User: A tryptophan lies amid the helical surface of my target, an ESAT-6-like protein from Mycolicibacterium. What suits the site around it?

Target: MAGVLRMQIEETVTTAQSLANRADDLGRELADIARNWSDLTGTWIGKAGSAYEAAWDEWHQDAKVVVAVLQEHSSLLVQSAALLAEHEDRASSALGRVHDSGEPT

Starting binder: PSLTLIEALQAQVDEFEADIKPIKKFIKKAKKPKKDPPDPPPPPIDDELEAEAEAAVEAMRKGRKVLRRIRA

In silico complex, binder last:
Amino acid sequence: MAGVLRMQIEETVTTAQSLANRADDLGRELADIARNWSDLTGTWIGKAGSAYEAAWDEWHQDAKVVVAVLQEHSSLLVQSAALLAEHEDRASSALGRVHDSGEPT
Amino acid sequence: PSLTLIEALQAQVDEFEADIKPIKKFIKKAKKPKKDPPDPPPPPIDDELEAEAEAAVEAMRKGRKVLRRIRA
Repeated sequence: MAGVLRMQIEETVTTAQSLANRADDLGRELADIARNWSDLTGTWIGKAGSAYEAAWDEWHQDAKVVVAVLQEHSSLLVQSAALLAEHEDRASSALGRVHDSGEPT
Repeated sequence: PSLTLIEALQAQVDEFEADIKPIKKFIKKAKKPKKDPPDPPPPPIDDELEAEAEAAVEAMRKGRKVLRRIRA
């Protein structure tokens, strides 16, 4: 039982860290996309028209907020998973002492 | 953290990554170095690049629902 719970907690920590890394990667990718889009459509907008610019502006505003949300939520998830791992270690140690309570007092 | 919270965040990250894929594909094709083009080189604005631009814009329009859900 304790080994299964520890394994699940370790998987939770690993998943949370992976999500945090992916959120950071998304932040960098969004910045690259914004720069490249601006460069490309700066030469294109006279040909593609304002519809592309409007769609980009609306999407980009939302995307910046979403990246910040994903980064913050994944960071909080990492912190929560780490605290859970600490509590499991303390609970496991306390349970071990209870299990050893066959010693008389 | 609950498994449900982790799964929701994974889905949101997955959805955002999927939403930007067509945009990244367009940028990659549009910025592809001309010194390595296939023979013959494509016209200045070809149907392929225009189709990729339209796919990127469509992804932006569709993605608004996904992004609004994530922001909530």

Expert: That is the target's Trp59, in a hydrophobic strip bordered by charges such as Arg22 and Asp62. The binder covers it with two helices joined by a proline-rich loop. All structures and binding outcomes here are model predictions, not measurements.

User: The first trial swaps binder residues Leu9→Lys + Lys24→Tyr + Ile27→Gly. What happens?

Expert: It ranks lower than the start, which remains the working design. All three sit in the first helix. Lys9 stays against target Leu19 and hydrogen-bonds to His73, but Tyr24 trades a salt bridge with target Glu29 for a hydrogen bond to Asp32. Gly27, lacking a side chain, gives up target Ile33 and Leu40, a plausible cost.

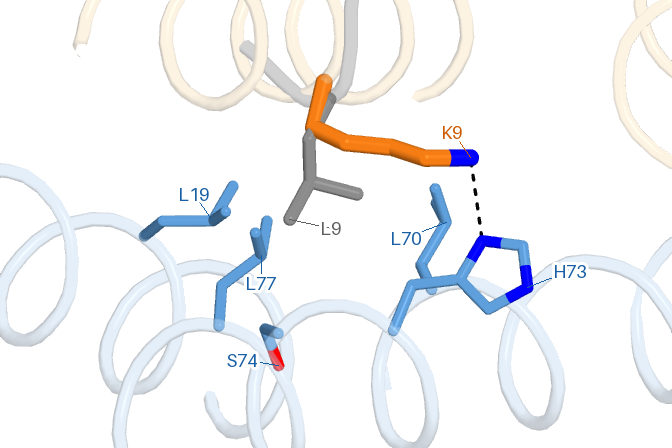
Leu9→Lys near target Leu19 and His73, with the old side chain gray, the new one orange and target residues blue. Each close-up shows one of several predicted models, with close polar atoms joined by dashes; only those that persist from model to model count as bonds in the text.

User: And Gln12→Asn + Glu17→Lys + Glu54→Phe?

Expert: Predicted affinity is about level, so the working design stands. Reversing the charge at binder position 17 replaces a salt bridge to target Arg22 with bridges to Asp25 and Glu29, perhaps an even trade. Positions 12 and 54 go from marginal contact to nothing lasting.

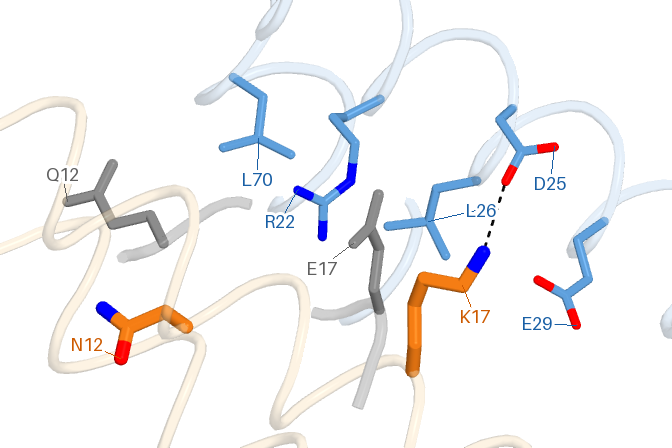
Glu17→Lys and Gln12→Asn with target Arg22, Asp25, Glu29 and Leu70.

User: What about Ser2→Leu + Pro37→Asn + Ala53→Leu?

Expert: This ranks higher and becomes the working design. Where serine had no stable partner, Leu2 meets target Thr12, Ser80 and Ala81. On the second helix, Leu53 reaches target Trp37, Trp44 and Tyr52, while alanine only grazed Tyr52. The binder's loop position 37 stays off the interface. Added hydrophobic burial probably helps, though no swap is isolated.

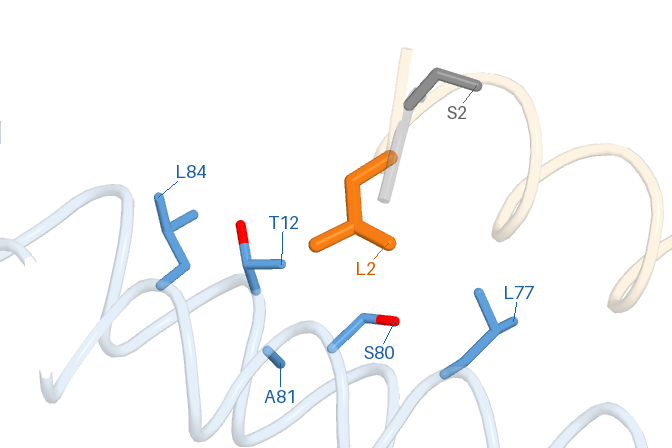
Ser2→Leu beside target Thr12, Ser80 and Ala81.

User: How does Val13→Leu + Asp46→Thr + Arg71→Leu fare?

Expert: It ranks far lower, with no reliable placement on the target. In the working design, Val13 fits against target Arg22 and Leu70, Arg71 pairs with Asp62, and the binder's Asp46 has no regular partner. Leucine might crowd position 13, but there are no new contacts to judge by.

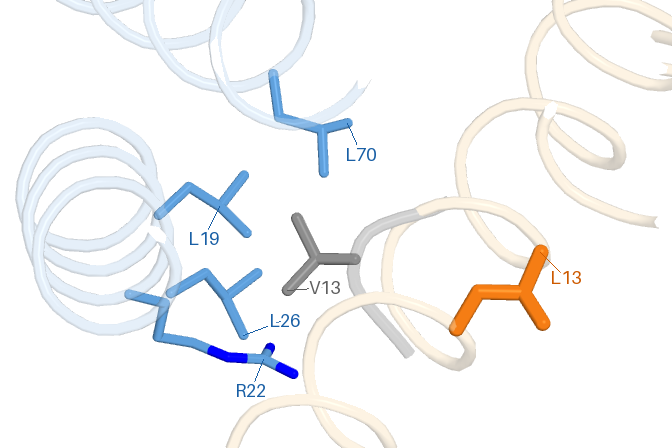
Val13→Leu overlaid on the earlier pose, near target Arg22 and Leu70.

User: And Ile23→Met + Gly63→Gln + Arg71→Leu?

Expert: Predicted affinity rises sharply, making this the working design. Ile23 touched only target Trp59, whereas the longer, flexible Met23 also reaches Trp37 and Trp56, and methionine's sulfur suits aromatic rings. Gln63 adds contact with target Val66, and Leu71 trades the Asp62 salt bridge for His73. The credit is shared, but Leu71 seems unlikely to explain the previous trial alone.

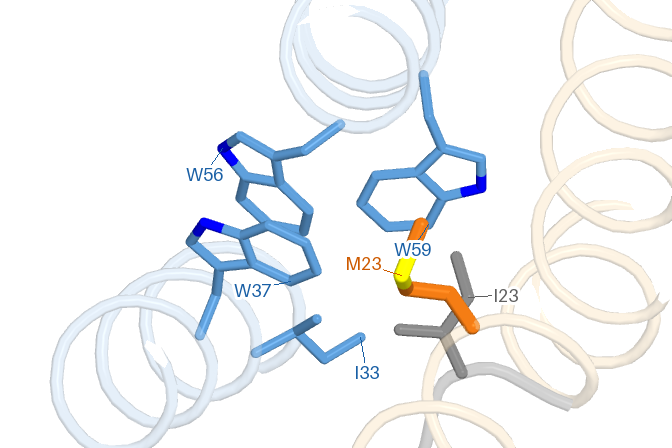
Ile23→Met among target Trp37, Trp56 and Trp59.

User: What does Gln10→Asn + Ile20→Val + Lys24→Arg do?

Expert: It ranks much lower, and the complex is too uncertain to read. Gln10 had hydrogen-bonded to target Thr15 and Arg22, Ile20 lay against Ile33 and Trp59, and Lys24 paired with Glu29. The swaps are conservative, but asparagine and valine are each a carbon shorter and may fall short of those partners.

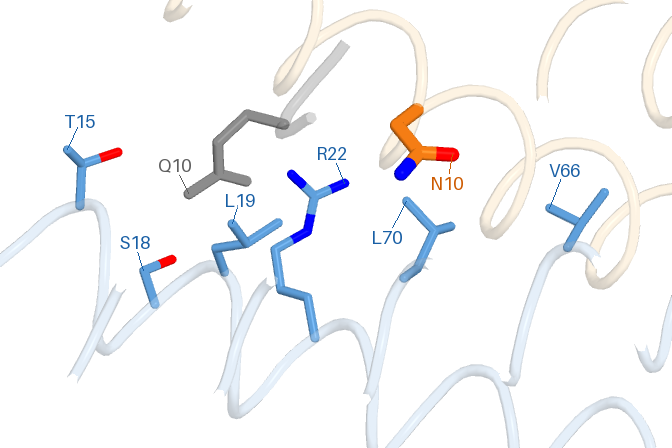
Gln10→Asn overlaid on the earlier pose, near target Thr15, Leu19 and Arg22.

User: How about Ile6→Met + Ile27→Tyr + Pro44→Trp?

Expert: Predicted affinity falls steeply, and the binder sits differently. Its new loop tryptophan meets target Trp37, Trp56 and Trp59, where proline lay against Trp44 and Tyr52. Met6 loses target Thr15, Ala16 and Leu77, and Tyr27 loses Asn36, Trp37 and Leu40. The tryptophan may compete with the first helix for the aromatic patch.

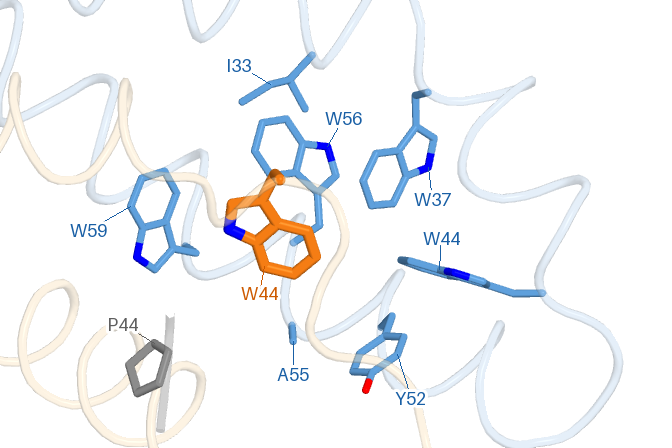
Pro44→Trp near target Trp37, Trp56 and Trp59, with the old binder overlaid on the new pose.

User: And Asp14→Asn + Ile20→Pro + Leu67→Pro?

Expert: That ranks far lower, without a trustworthy binding mode. Asn14 lacks the charge that paired with target Arg22. A proline enters each helix, replacing residues that touched target Trp59 and Val66 respectively. Proline cannot donate a backbone hydrogen bond, so both helices may distort.

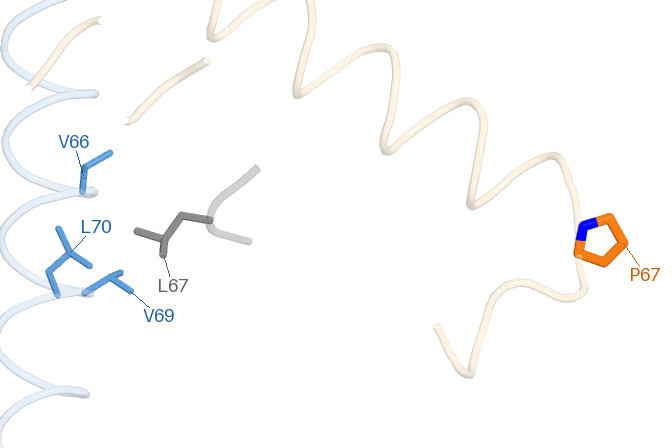
Leu67→Pro overlaid on the earlier pose, beside target Val66, Val69 and Leu70.

User: What comes of Gln10→Val + Ala56→Ile + Arg61→Tyr?

Expert: A large fall in predicted affinity, with the binder's position unresolved. Valine cannot make Gln10's side-chain hydrogen bonds, and tyrosine cannot keep Arg61's salt bridge to target Glu58. Isoleucine also adds bulk where Ala56 skimmed target Trp59. Any of these could contribute.

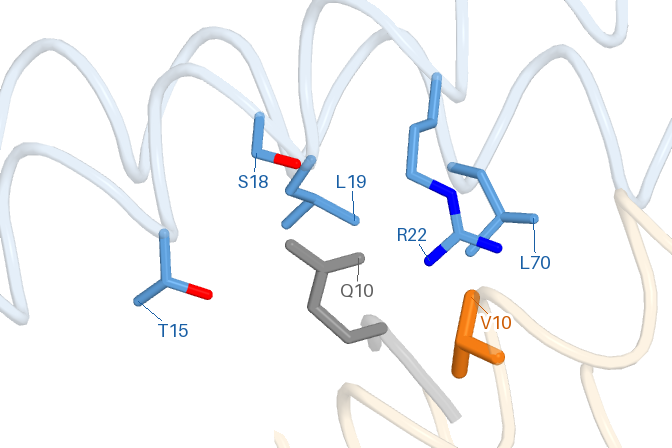
Gln10→Val overlaid on the earlier pose, near target Thr15, Leu19 and Arg22.

User: And Phe16→Met + Met23→Ile + Pro41→Thr?

Expert: This ranks far lower. Met16 keeps target Leu26, Ala63 and Val67, exchanging Val66 for Trp59 and Leu70, while loop position 41 loses only a faint contact. Ile23 retreats to target Trp59 alone. That supports a role for methionine's reach, although losing the Phe16 ring may also matter.

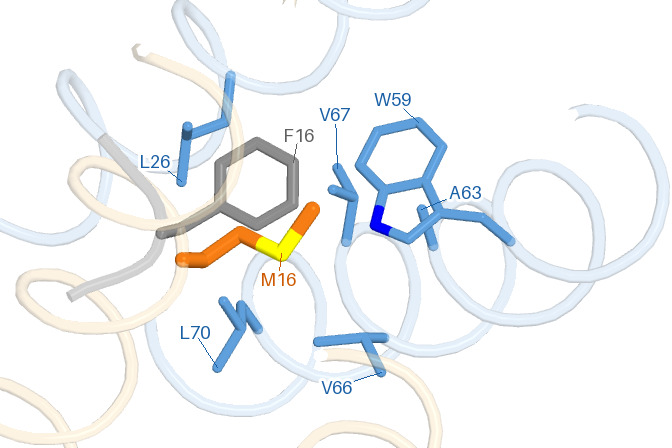
Phe16→Met among target Leu26, Trp59, Ala63 and Val67.

User: What about Leu2→Phe + Leu5→Phe + Lys24→Gln?

Expert: Predicted affinity falls a long way, and no dependable complex emerges. Both leucines rested against target Leu77, where two rigid rings may be too bulky. Neutral Gln24 also cannot form the salt bridge to target Glu29.

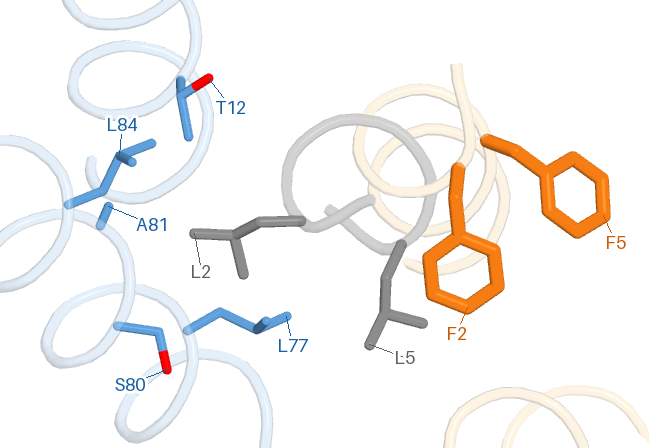
Leu2→Phe and Leu5→Phe overlaid on the earlier pose, near target Thr12, Leu77 and Ala81.

User: And Glu7→Gln + Met23→Lys + Lys24→Leu?

Expert: It ranks much lower, with the docking left uncertain. Gln7 removes a negative charge near target Glu11, which ought to help. However, Lys23 would bring a charge among the target's tryptophans, probably costly to bury, and Leu24 cannot pair with Glu29.

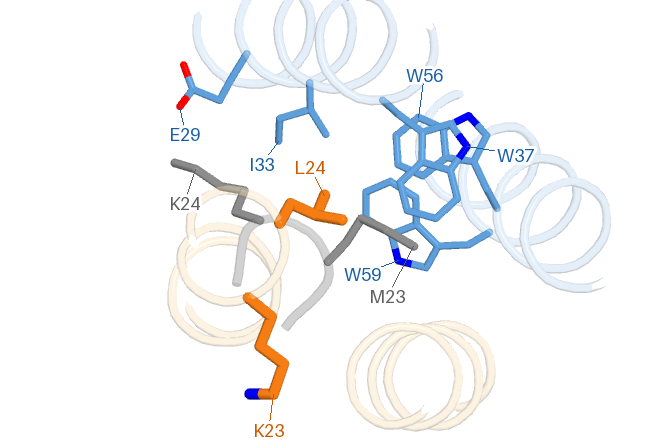
Met23→Lys and Lys24→Leu with target Glu29, Trp37, Trp56 and Trp59.

User: How does Leu2→Ala + Met23→Phe + Arg64→Gln do?

Expert: Predicted affinity falls heavily, and the binder shifts. Phe23 leaves the target's tryptophans for Leu70, Ala2 loses the patch around Leu77, and Gln64 loses the Asp62 salt bridge. With several anchors changed together, the cause of the movement is unclear.

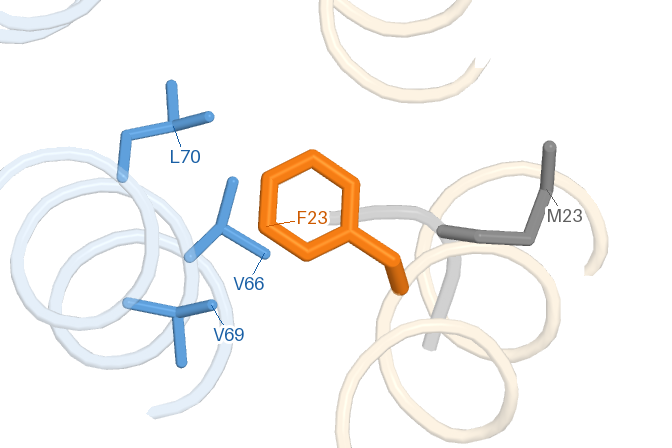
Met23→Phe near target Val66, Val69 and Leu70, with the old binder overlaid on the new pose.

User: And Val13→Ala + Pro43→Ala + Leu53→Glu?

Expert: Far lower in rank. Ala13 keeps target Arg22 but exchanges Leu26 for Leu70, and the loop's Ala43 lets go of target Trp44 and Ala48. Glu53 puts a charge beside target Tyr52. Thinner hydrophobic coverage is a likely cost.

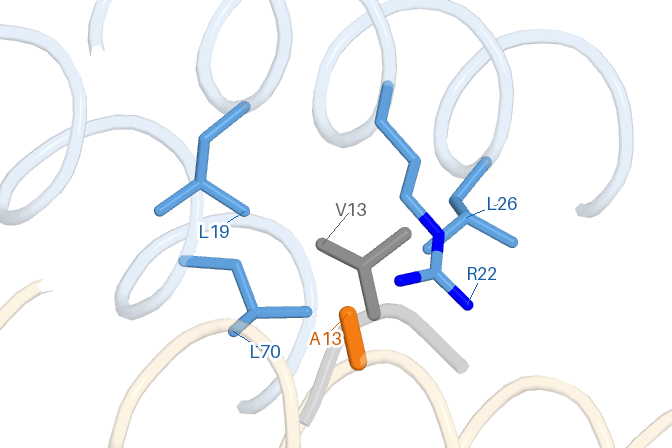
Val13→Ala among target Arg22, Leu26 and Leu70.

User: What happens with Phe16→Leu + Pro44→Glu + Val57→Ala?

Expert: Predicted affinity falls, though not drastically. Leu16 keeps target Leu26, Val66 and Val67, exchanging Ala63 for Leu70. Glu44 retains the backbone hydrogen bond to target Tyr52 but loses proline's packing against it and Trp44. Ala57 moves from target Ala55 to Trp59. Much of the interface survives, perhaps limiting the loss.

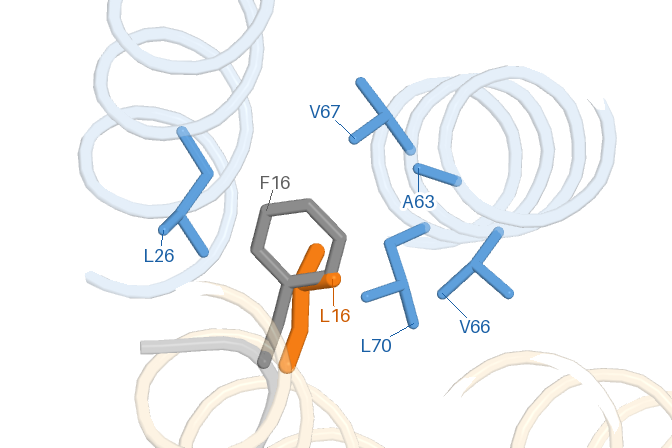
Phe16→Leu among target Leu26, Val66, Val67 and Leu70.

User: And Pro40→Trp + Leu53→Tyr + Gln63→Tyr?

Expert: It ranks far lower. Tyr53 adds contact with target Trp37 and hydrogen bonds to the target's backbone, Tyr63 keeps Val66, and the loop's Trp40 finds no lasting partner. These contacts do not explain the drop.

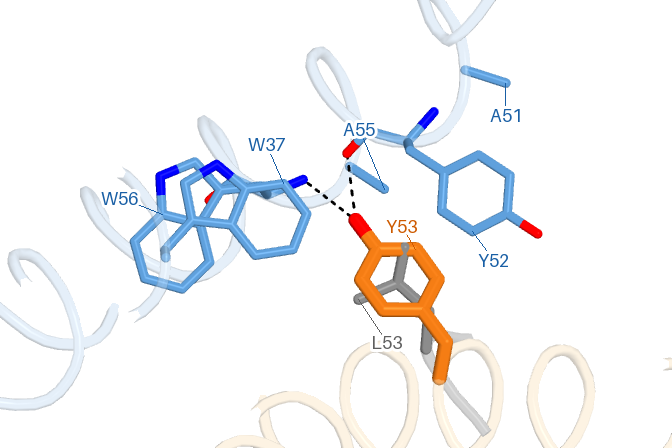
Leu53→Tyr near target Trp37, Tyr52, Ala55 and Trp56.

User: What about Glu50→Phe + Leu53→Phe + Met60→Asp?

Expert: Predicted affinity falls sharply. Phe50 keeps target Tyr52 and Phe53 gains Trp37 and Trp56, while the binder's Met23 loses Trp37. Where Met60 lay across target Trp59, Asp62 and Ala63, aspartate now sits near Asp62's like charge. That repulsion is a reasonable suspect.

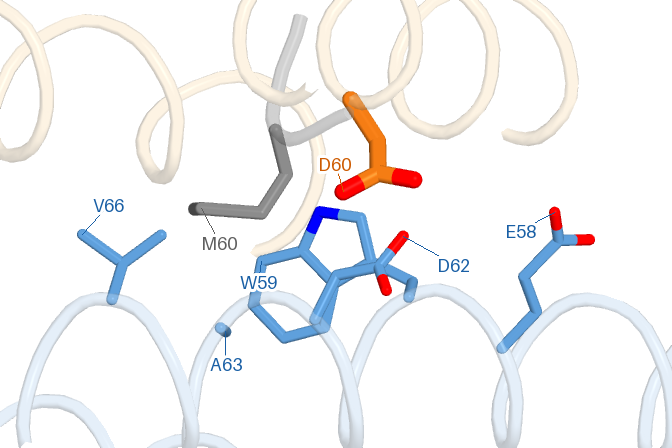
Met60→Asp beside target Trp59, Asp62 and Ala63.

User: And Leu9→Phe + Val13→Ala + Leu71→Arg?

Expert: This ranks much lower. Phe9 exchanges target Leu70 for His73 and Leu77, and Ala13 loses Leu26. Arg71 lies against target Val69 and His73 without recovering its old salt bridge. The binder's Met23 also loses Trp37, suggesting that the fit changes well beyond the swaps.

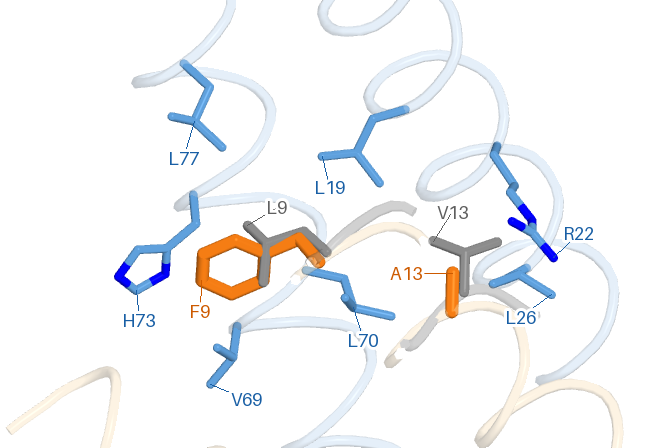
Leu9→Phe and Val13→Ala near target Leu19, Arg22, His73 and Leu77.

User: Which design comes out best, and what does this target want?

Expert: The working design from the fifth trial, carrying Ser2→Leu + Ile23→Met + Pro37→Asn + Ala53→Leu + Gly63→Gln + Arg71→Leu. It ranks far higher than the start, with a confidently predicted interface.

Its sequence: PLLTLIEALQAQVDEFEADIKPMKKFIKKAKKPKKDNPDPPPPPIDDELEAELEAAVEAMRKQRKVLRRILA

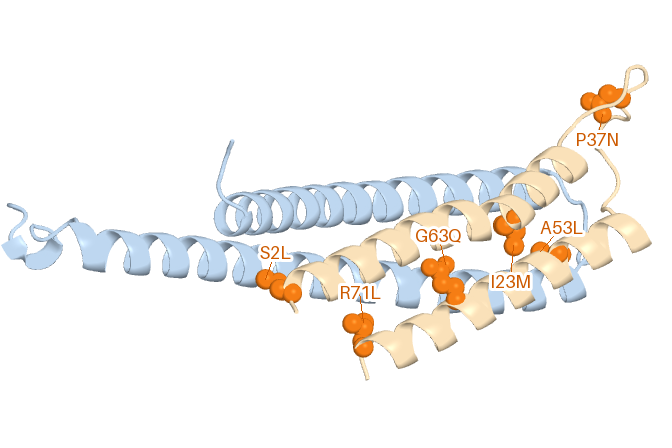
The whole final complex, with the target pale blue, the binder pale orange and side chains that differ from the start as orange spheres.

The predictions favor continuous hydrophobic coverage of the target's strip. Binder Leu2 and Ile6 cover the Leu77 end, Val13 and Phe16 meet Leu26, and flexible Met23 reaches Trp37, Trp56 and Trp59. Ile20 and Met60 also flank target Trp59, Ile27 meets Leu40, and Leu67 covers Val66. Leu53 and the loop's Pro43 and Pro44 cover the region around target Trp44 and Tyr52.

Along the edges, they favor polar partners: binder Gln10 and Asp14 for target Arg22, Lys24 for Glu29, Arg61 for Glu58, and Arg64 for Asp62.

They disfavor prolines within the helices, charges at binder positions 23, 53 or 60, shortened anchors, and extra aromatic bulk, even when it adds contacts. Since every trial combines swaps, each preference remains an inference.